# Fitting a minibinder to a DUF7659 protein

How can a small protein cover a surface that mixes oily side chains with charged ones? This site, on a DUF7659 family protein from Thiothrix, offers phenylalanines, leucines and valines alongside several acidic residues and an arginine. A binder has to bury the nonpolar patches without stranding a charge.

Target sequence: MKSRTEYHESGITAILDKYGAFFAFSQGQYNRNAKTGVEYTSFGSGLLVPKPHAEAVAAELVENSTNAVKQDINENGITAIIKRELSNHEYGYTRDIADTLSVLEPYGVTAQQVQAIADSMDWSDY

Starting binder, 63 residues: MEAKEYLNKELLYLMKKVLGMSEEEAEEYFEEGFKEMKKILPTITLEEFRDLALIFLIYLAKQ

This is the structural model for those sequences.
């Protein structure tokens, strides 16, 4: 079963390459990637985007995220996704659904739905 | 989270772990980041911005 982020990664890479955006965390990284004569704006967390393309990059990243969620649901179904995130976010150890709810915010799940599925699973090895 | 906050539990964890921020720093940084993003893309919702931030922090943590 693919991770949640695997549905996003190729689209992120394609969008950054299309518009000449890149991550840089040092002056050296910036100098290696920046094109002469191009002004960049920061999207935070080290992401640099050519200023004329800022709106397009933001819009395409939002659309990529929306499509990634839809693809995940279509391929796996919501029950399997909830089980995946409970396991990935240490429910068996913590017995707390808070992290799972956080990462599934765009999936429209409820706390009751997540808790019911958590209660149905075998956590006896934890 | 008892009230609507800019951050959720996983975002706060990742901002502290990946970016080295205190809770106060993370809240301010995220709020300012959302304000700046709305200037770029006025139609962006807070939910959409939280999800983008989450995905980017996970992506960066893998680098």
């Amino acid at each position: 079963m693919k991770s949640r982020t695997e549905y996003h990664e190729s689209g992120i890479t394609a969008i950054l390459d299309k518009y000449g955006a890149f991550f840089a965390f040092s002056q050296g990284q910036y100098n290696r990637n920046a094109k002469t004569g191009v002004e960049y704006t920061s999207f935070g967390s080290g992401l640099l985007v050519p200023k004329p393309h800022a709106e397009a990059v933001a819009a395409e990243l939002v659309e990529n995220s929306t499509n990634a969620v839809k693809q995940d649901i279509n391929e796996n179904g919501i029950t399997a996704i909830i089980k995946r995130e409970l396991s990935n976010h240490e429910y068996g150890y913590t017995r707390d659904i808070a992290d799972t709810l956080s990462v599934l915010e765009p999936y429209g799940v409820t706390a009751q739905q997540v808790q019911a599925i958590a209660d149905s699973m075998d956590w006896s090895d934890y | 989270m008892e009230a609507k906050e800019y951050l959720n539990k996983e975002l706060l964890y990742l901002m502290k772990k990946v970016l080295g921020m205190s809770e106060e720093e993370a809240e301010e940084y995220f709020e300012e980041g959302f304000k700046e993003m709305k200037k770029i893309l006025p139609t962006i919702t807070l939910e959409e911005f939280r999800d983008l931030a989450l995905i980017f922090l996970i992506y960066l943590a893998k680098q």

Every structure and every verdict on binding here comes from computation rather than experiment. Each trial alters the running best, initially the starting binder, and is compared with it.

## Trial 1: M37K

After M37K, how well does this binder bind? Far less well, the prediction says. M37, in the binder's second helix, packs against target F43, and the lysine variant cannot be placed reliably on the target. A charged tip probably suits this nonpolar contact poorly.

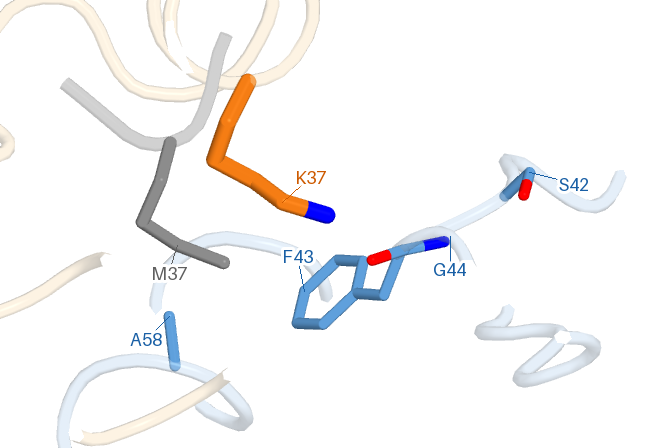
M37K near target F43 and A58, with the old side chain gray, the new one orange and target residues blue. Throughout, dashed lines are the polar contacts of just the one model drawn; some don't hold up in repeat predictions, and the text doesn't count them.

## Trial 2: M37I and L52I

Might M37I with L52I make this a weaker binder? Yes, it is predicted to be weaker. M37 rests on target F43, and L52, in the third helix, on target L61. The variant's position is uncertain. Isoleucine branches close to the backbone and may fit either spot badly, but the two effects cannot be separated.

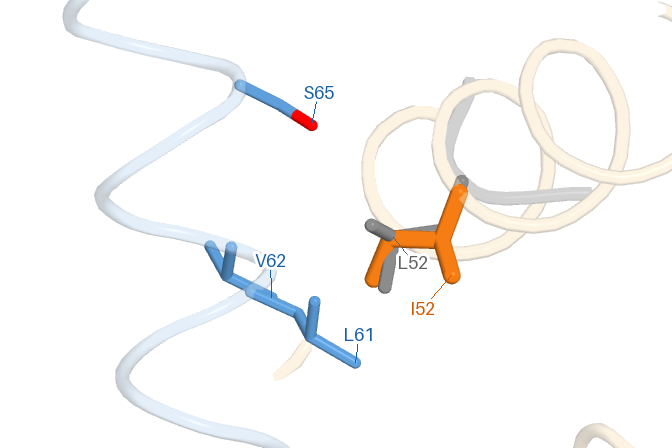
L52I, overlaid on the running best, near target L61, V62 and S65.

## Trial 3: E10S

Does E10S strengthen binding? No, predicted binding stays about the same. E10, in the first helix, lies against target H89 and V103, close to the like charge of target D99. Serine removes that repulsion and hydrogen-bonds to target S102, but gives up the packing, while binder K9 loses touch with D99. Gains and losses may cancel.

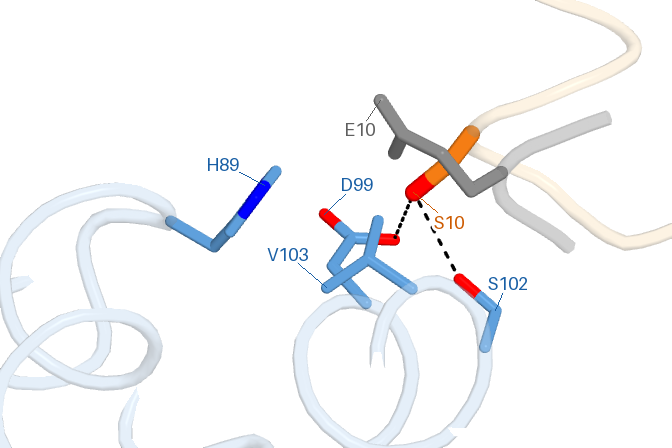
E10S near target H89, D99, S102 and V103.

## Trial 4: L41P and K62E

With L41P and K62E, is binding tightened or loosened? Loosened, according to the model. The binder's loop residue L41 covers target A58 and A59, while K62 in the third helix hydrogen-bonds to target T5 and forms a salt bridge with E9. No dependable arrangement emerges for the variant. Proline could distort the loop, and glutamate could repel E9.

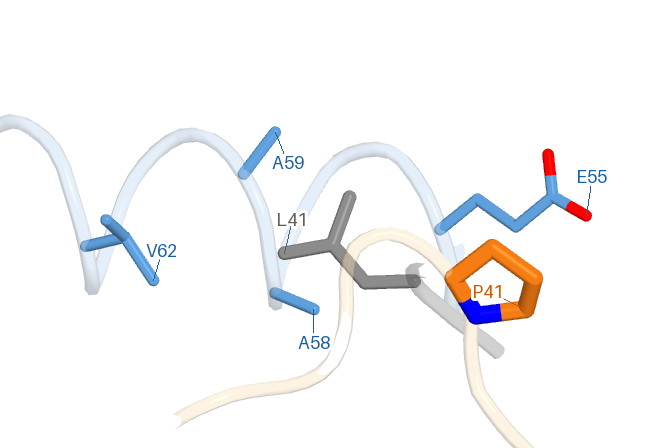
L41P near target A58, A59 and V62.

## Trial 5: I44E and L54W

Would I44E with L54W make binding worse or better? Far worse, as computed. Loop residue I44 touches target V62, and L54 in the third helix touches target V103. The variant's placement is unresolved, so a charge beside one valine and excess bulk beside the other are both only suspects.

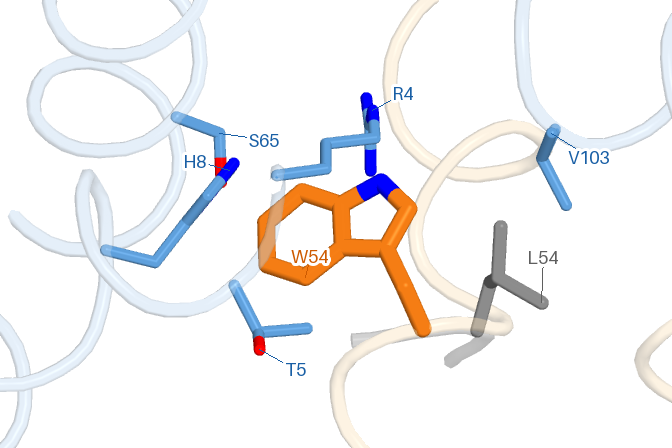
L54W, overlaid on the running best, near target R4, H8 and V103.

## Trial 6: I40M

After I40M, how well does this binder bind? About as well as before, by prediction. I40, in the second helix, packs on target F43 and A54. Methionine keeps both and reaches target T41. Elsewhere, binder L19 meets target F25, but the first helix sheds contacts with target D99, S102 and V103. The extra reach seems to bring no net benefit.

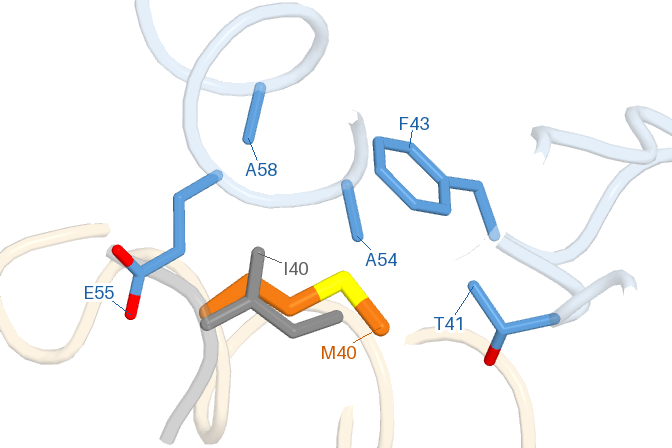
I40M near target T41, F43 and A54.

## Trial 7: F56Y

Might F56Y weaken this binder? Yes, weaker binding is expected. F56, in the third helix, sits among target I12, L47 and L61. Tyrosine keeps I12 and L61 but trades L47 for F23. Its hydroxyl finds no hydrogen bond to the target and is probably unwelcome in such oily surroundings.

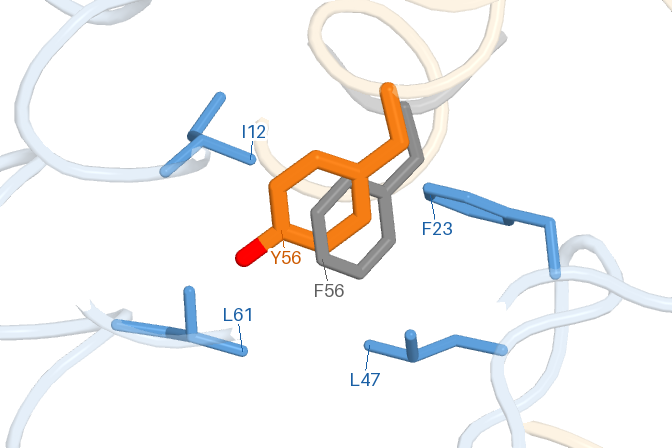
F56Y near target I12, F23, L47 and L61.

## Trial 8: E10F and L52Y

Do E10F and L52Y strengthen binding? No, modelled binding gets much weaker. Rings replace the glutamate beside target H89 and V103 and the leucine on target L61. Without a trustworthy structure for the variant, contacts cannot show whether one ring or the combination is responsible.

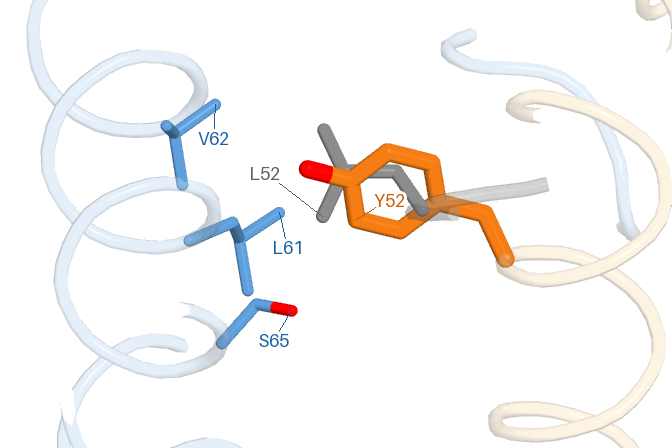
L52Y near target L61, V62 and S65.

## Trial 9: I40V

With I40V, is binding tightened or loosened? Tightened, in the prediction. Valine retains isoleucine's contacts with target F43 and A54 and adds E55. Binder L19 gains target F25 and binder Y29 hydrogen-bonds to the backbone of target G46, while binder E48 and L60 lose target V62 and S45, respectively. The shorter side chain may let the second helix settle more comfortably. I40V joins the running best.

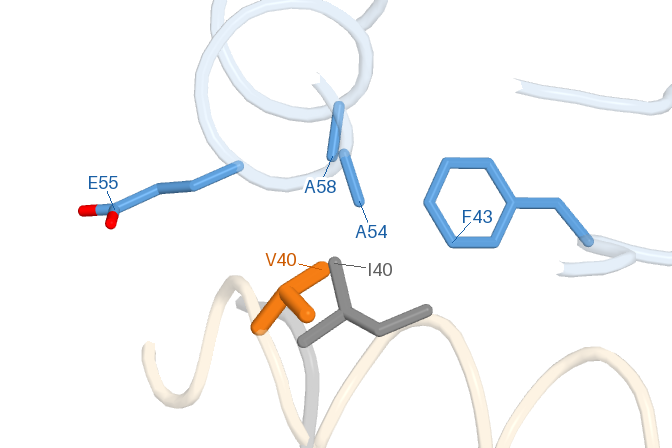
I40V near target F43, A54 and E55.

## Trial 10: L52Y

Would L52Y alone make binding worse or better? Neither, as computed. Tyrosine packs on target L61 just as leucine does, while target V62 swaps binder I44 for binder L41. With V40 present, the ring is tolerated, so it need not have caused the loss in trial 8 by itself. Leucine stays.

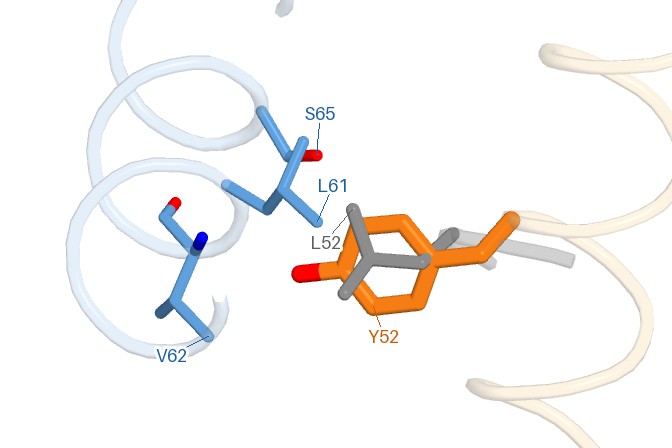
L52Y beside target L61, V62 and S65.

## Trial 11: E10Y

After E10Y, how well does this binder bind? Better than before, the model suggests. In the running best, E10 only brings a like charge near target D99. Tyrosine removes the charge and packs on target H89, D99 and V103. Since serine brought no gain earlier, the added packing probably matters. Trial 8 also put a ring here, but with a second change and in a different background. E10Y is carried forward.

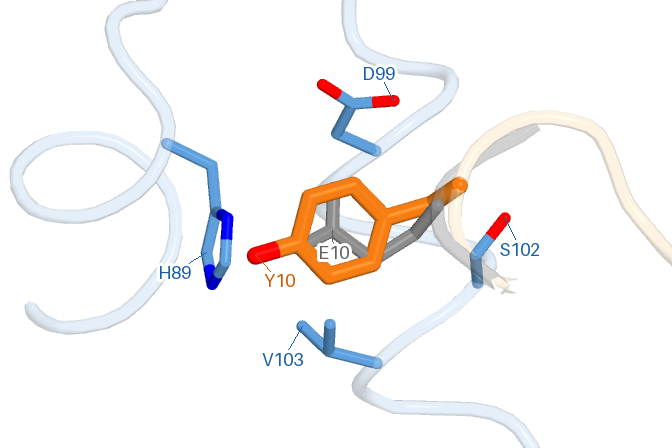
E10Y near target H89, D99 and V103.

## Trial 12: Y29D and L60I

Might Y29D with L60I make this a weaker binder? No, it is in fact predicted to be stronger. In the second helix, D29 keeps tyrosine's contact with target G44, and the hydrogen bond moves from the backbone of target G46 to that of S45. In the third helix, I60 covers target F23 and F25 as leucine did, and target I12 passes from binder F56 to Y59. A short polar side chain may suit the target loop, but neither change can take sole credit. Both are kept.

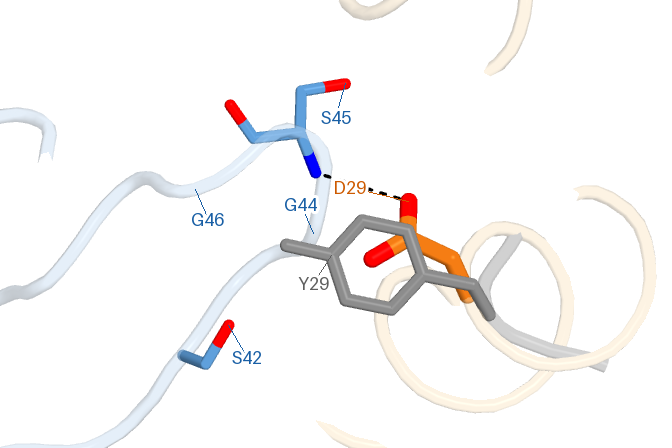
Y29D near target G44, S45 and G46.

## Trial 13: E32K

Does E32K strengthen binding? No, computed binding is about the same. Neither side chain at this second-helix position makes lasting contact with the target, which probably explains why reversing the charge matters little. Binder K62 gains a hydrogen bond to target T5, but the change is not kept.

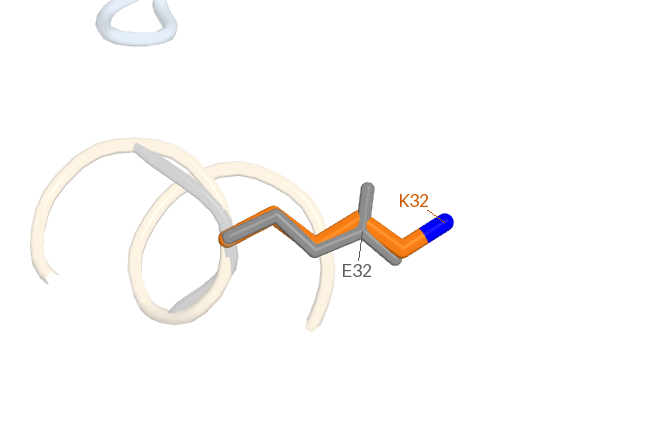
E32K, with no target residue close enough to be drawn.

## Trial 14: A53L

With A53L, is binding tightened or loosened? Seemingly neither, in the model. Alanine and leucine at this third-helix position both merely graze target S45, and binder F56 loses its contact with that serine. The extra bulk appears to find little to cover, and alanine stays.

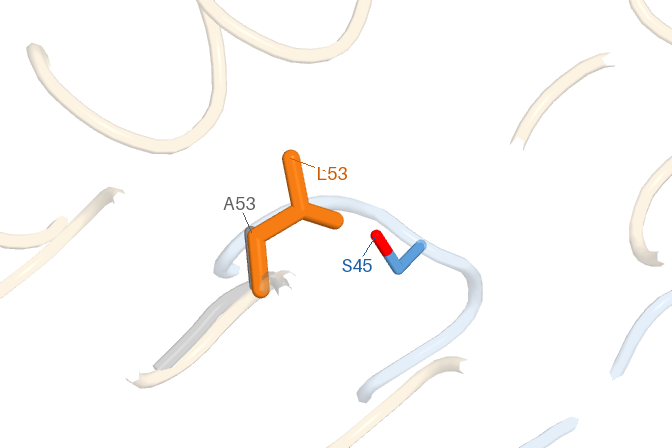
A53L near target S45.

## Trial 15: L41F and I60Y

Would L41F with I60Y make binding worse or better? Worse, by prediction. F41 keeps leucine's contacts with target A58 and A59 and takes over target V62 from binder I44. Y60 keeps isoleucine's contacts with target F23 and F25 and adds a hydrogen bond to target Q29. These contacts do not explain the decline, although either ring might strain the fit.

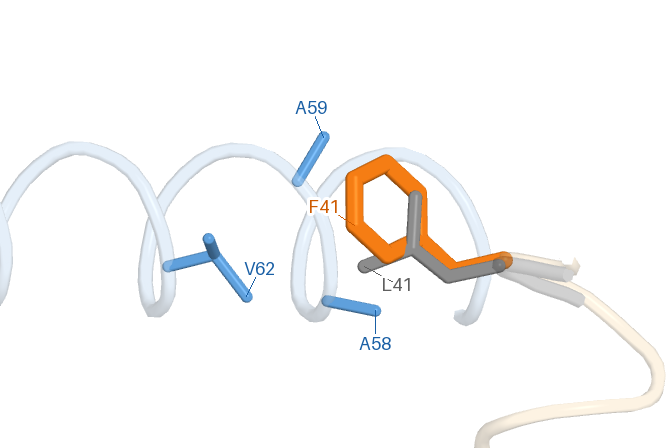
L41F near target A58, A59 and V62.

## Trial 16: M37L and Y59K

After M37L and Y59K, how well does this binder bind? Far less well, as modelled. L37 packs on target F43 and A58 like methionine. In the third helix, K59 keeps tyrosine's packing on target I12 and F23 and its hydrogen bond to target T13, but loses target E9 despite their opposite charges. Losing the broad ring may hurt, though leucine's different shape could too.

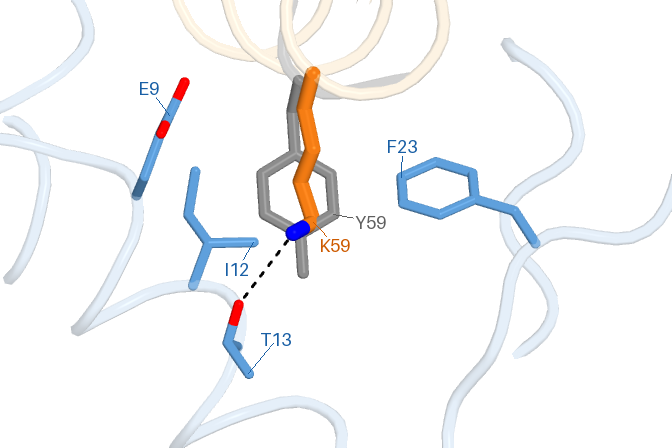
Y59K near target E9, I12, T13 and F23.

## What this target wants from a binder

The best design overall comes from trial 12 and carries E10Y, Y29D, I40V and L60I. It is predicted to bind far better than the starting binder, with a confidently modelled interface.

Its sequence: MEAKEYLNKYLLYLMKKVLGMSEEEAEEDFEEGFKEMKKVLPTITLEEFRDLALIFLIYIAKQ

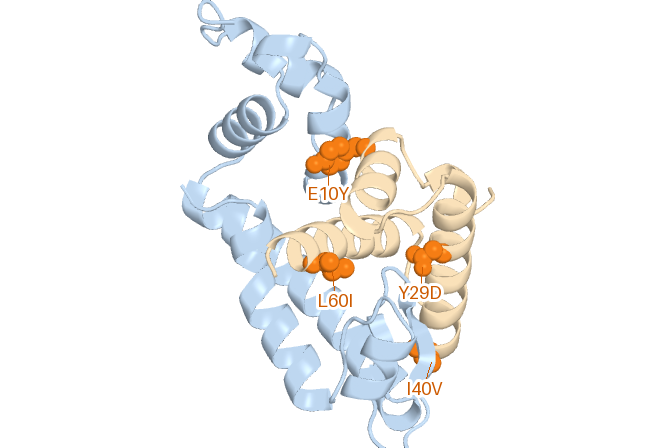
The whole final complex, with the target pale blue, the binder pale orange and the side chains that differ from the start as orange spheres.

The predictions favor a largely nonpolar third helix, with binder F56 among target F23, L47 and L61, Y59 on target I12 and F23, and I60 on target F23 and F25. Binder L52 and L54 cover target L61 and V103. Three salt bridges, not tested individually, accompany this packing: binder R50, D51 and K62 pair with target E105, R4 and E9, respectively.

Around target F43, the models favor methionine at binder position 37 and a small valine at 40, followed by aliphatic loop residues at 41 and 44. They prefer tyrosine at 10, over target H89, D99 and V103. Aspartate at 29, hydrogen-bonded to the target's backbone, is favored together with I60.

The clearest things to avoid, by prediction, are lysine at binder position 37 and a hydroxyl on the ring at 56. The unfavorable pairs also suggest caution with new charges at 44, 59 and 62, proline at 41 and rings at 41, 54 and 60, without singling out any one. The changes tried at 32 and 53, which have little contact with the target, make little computed difference.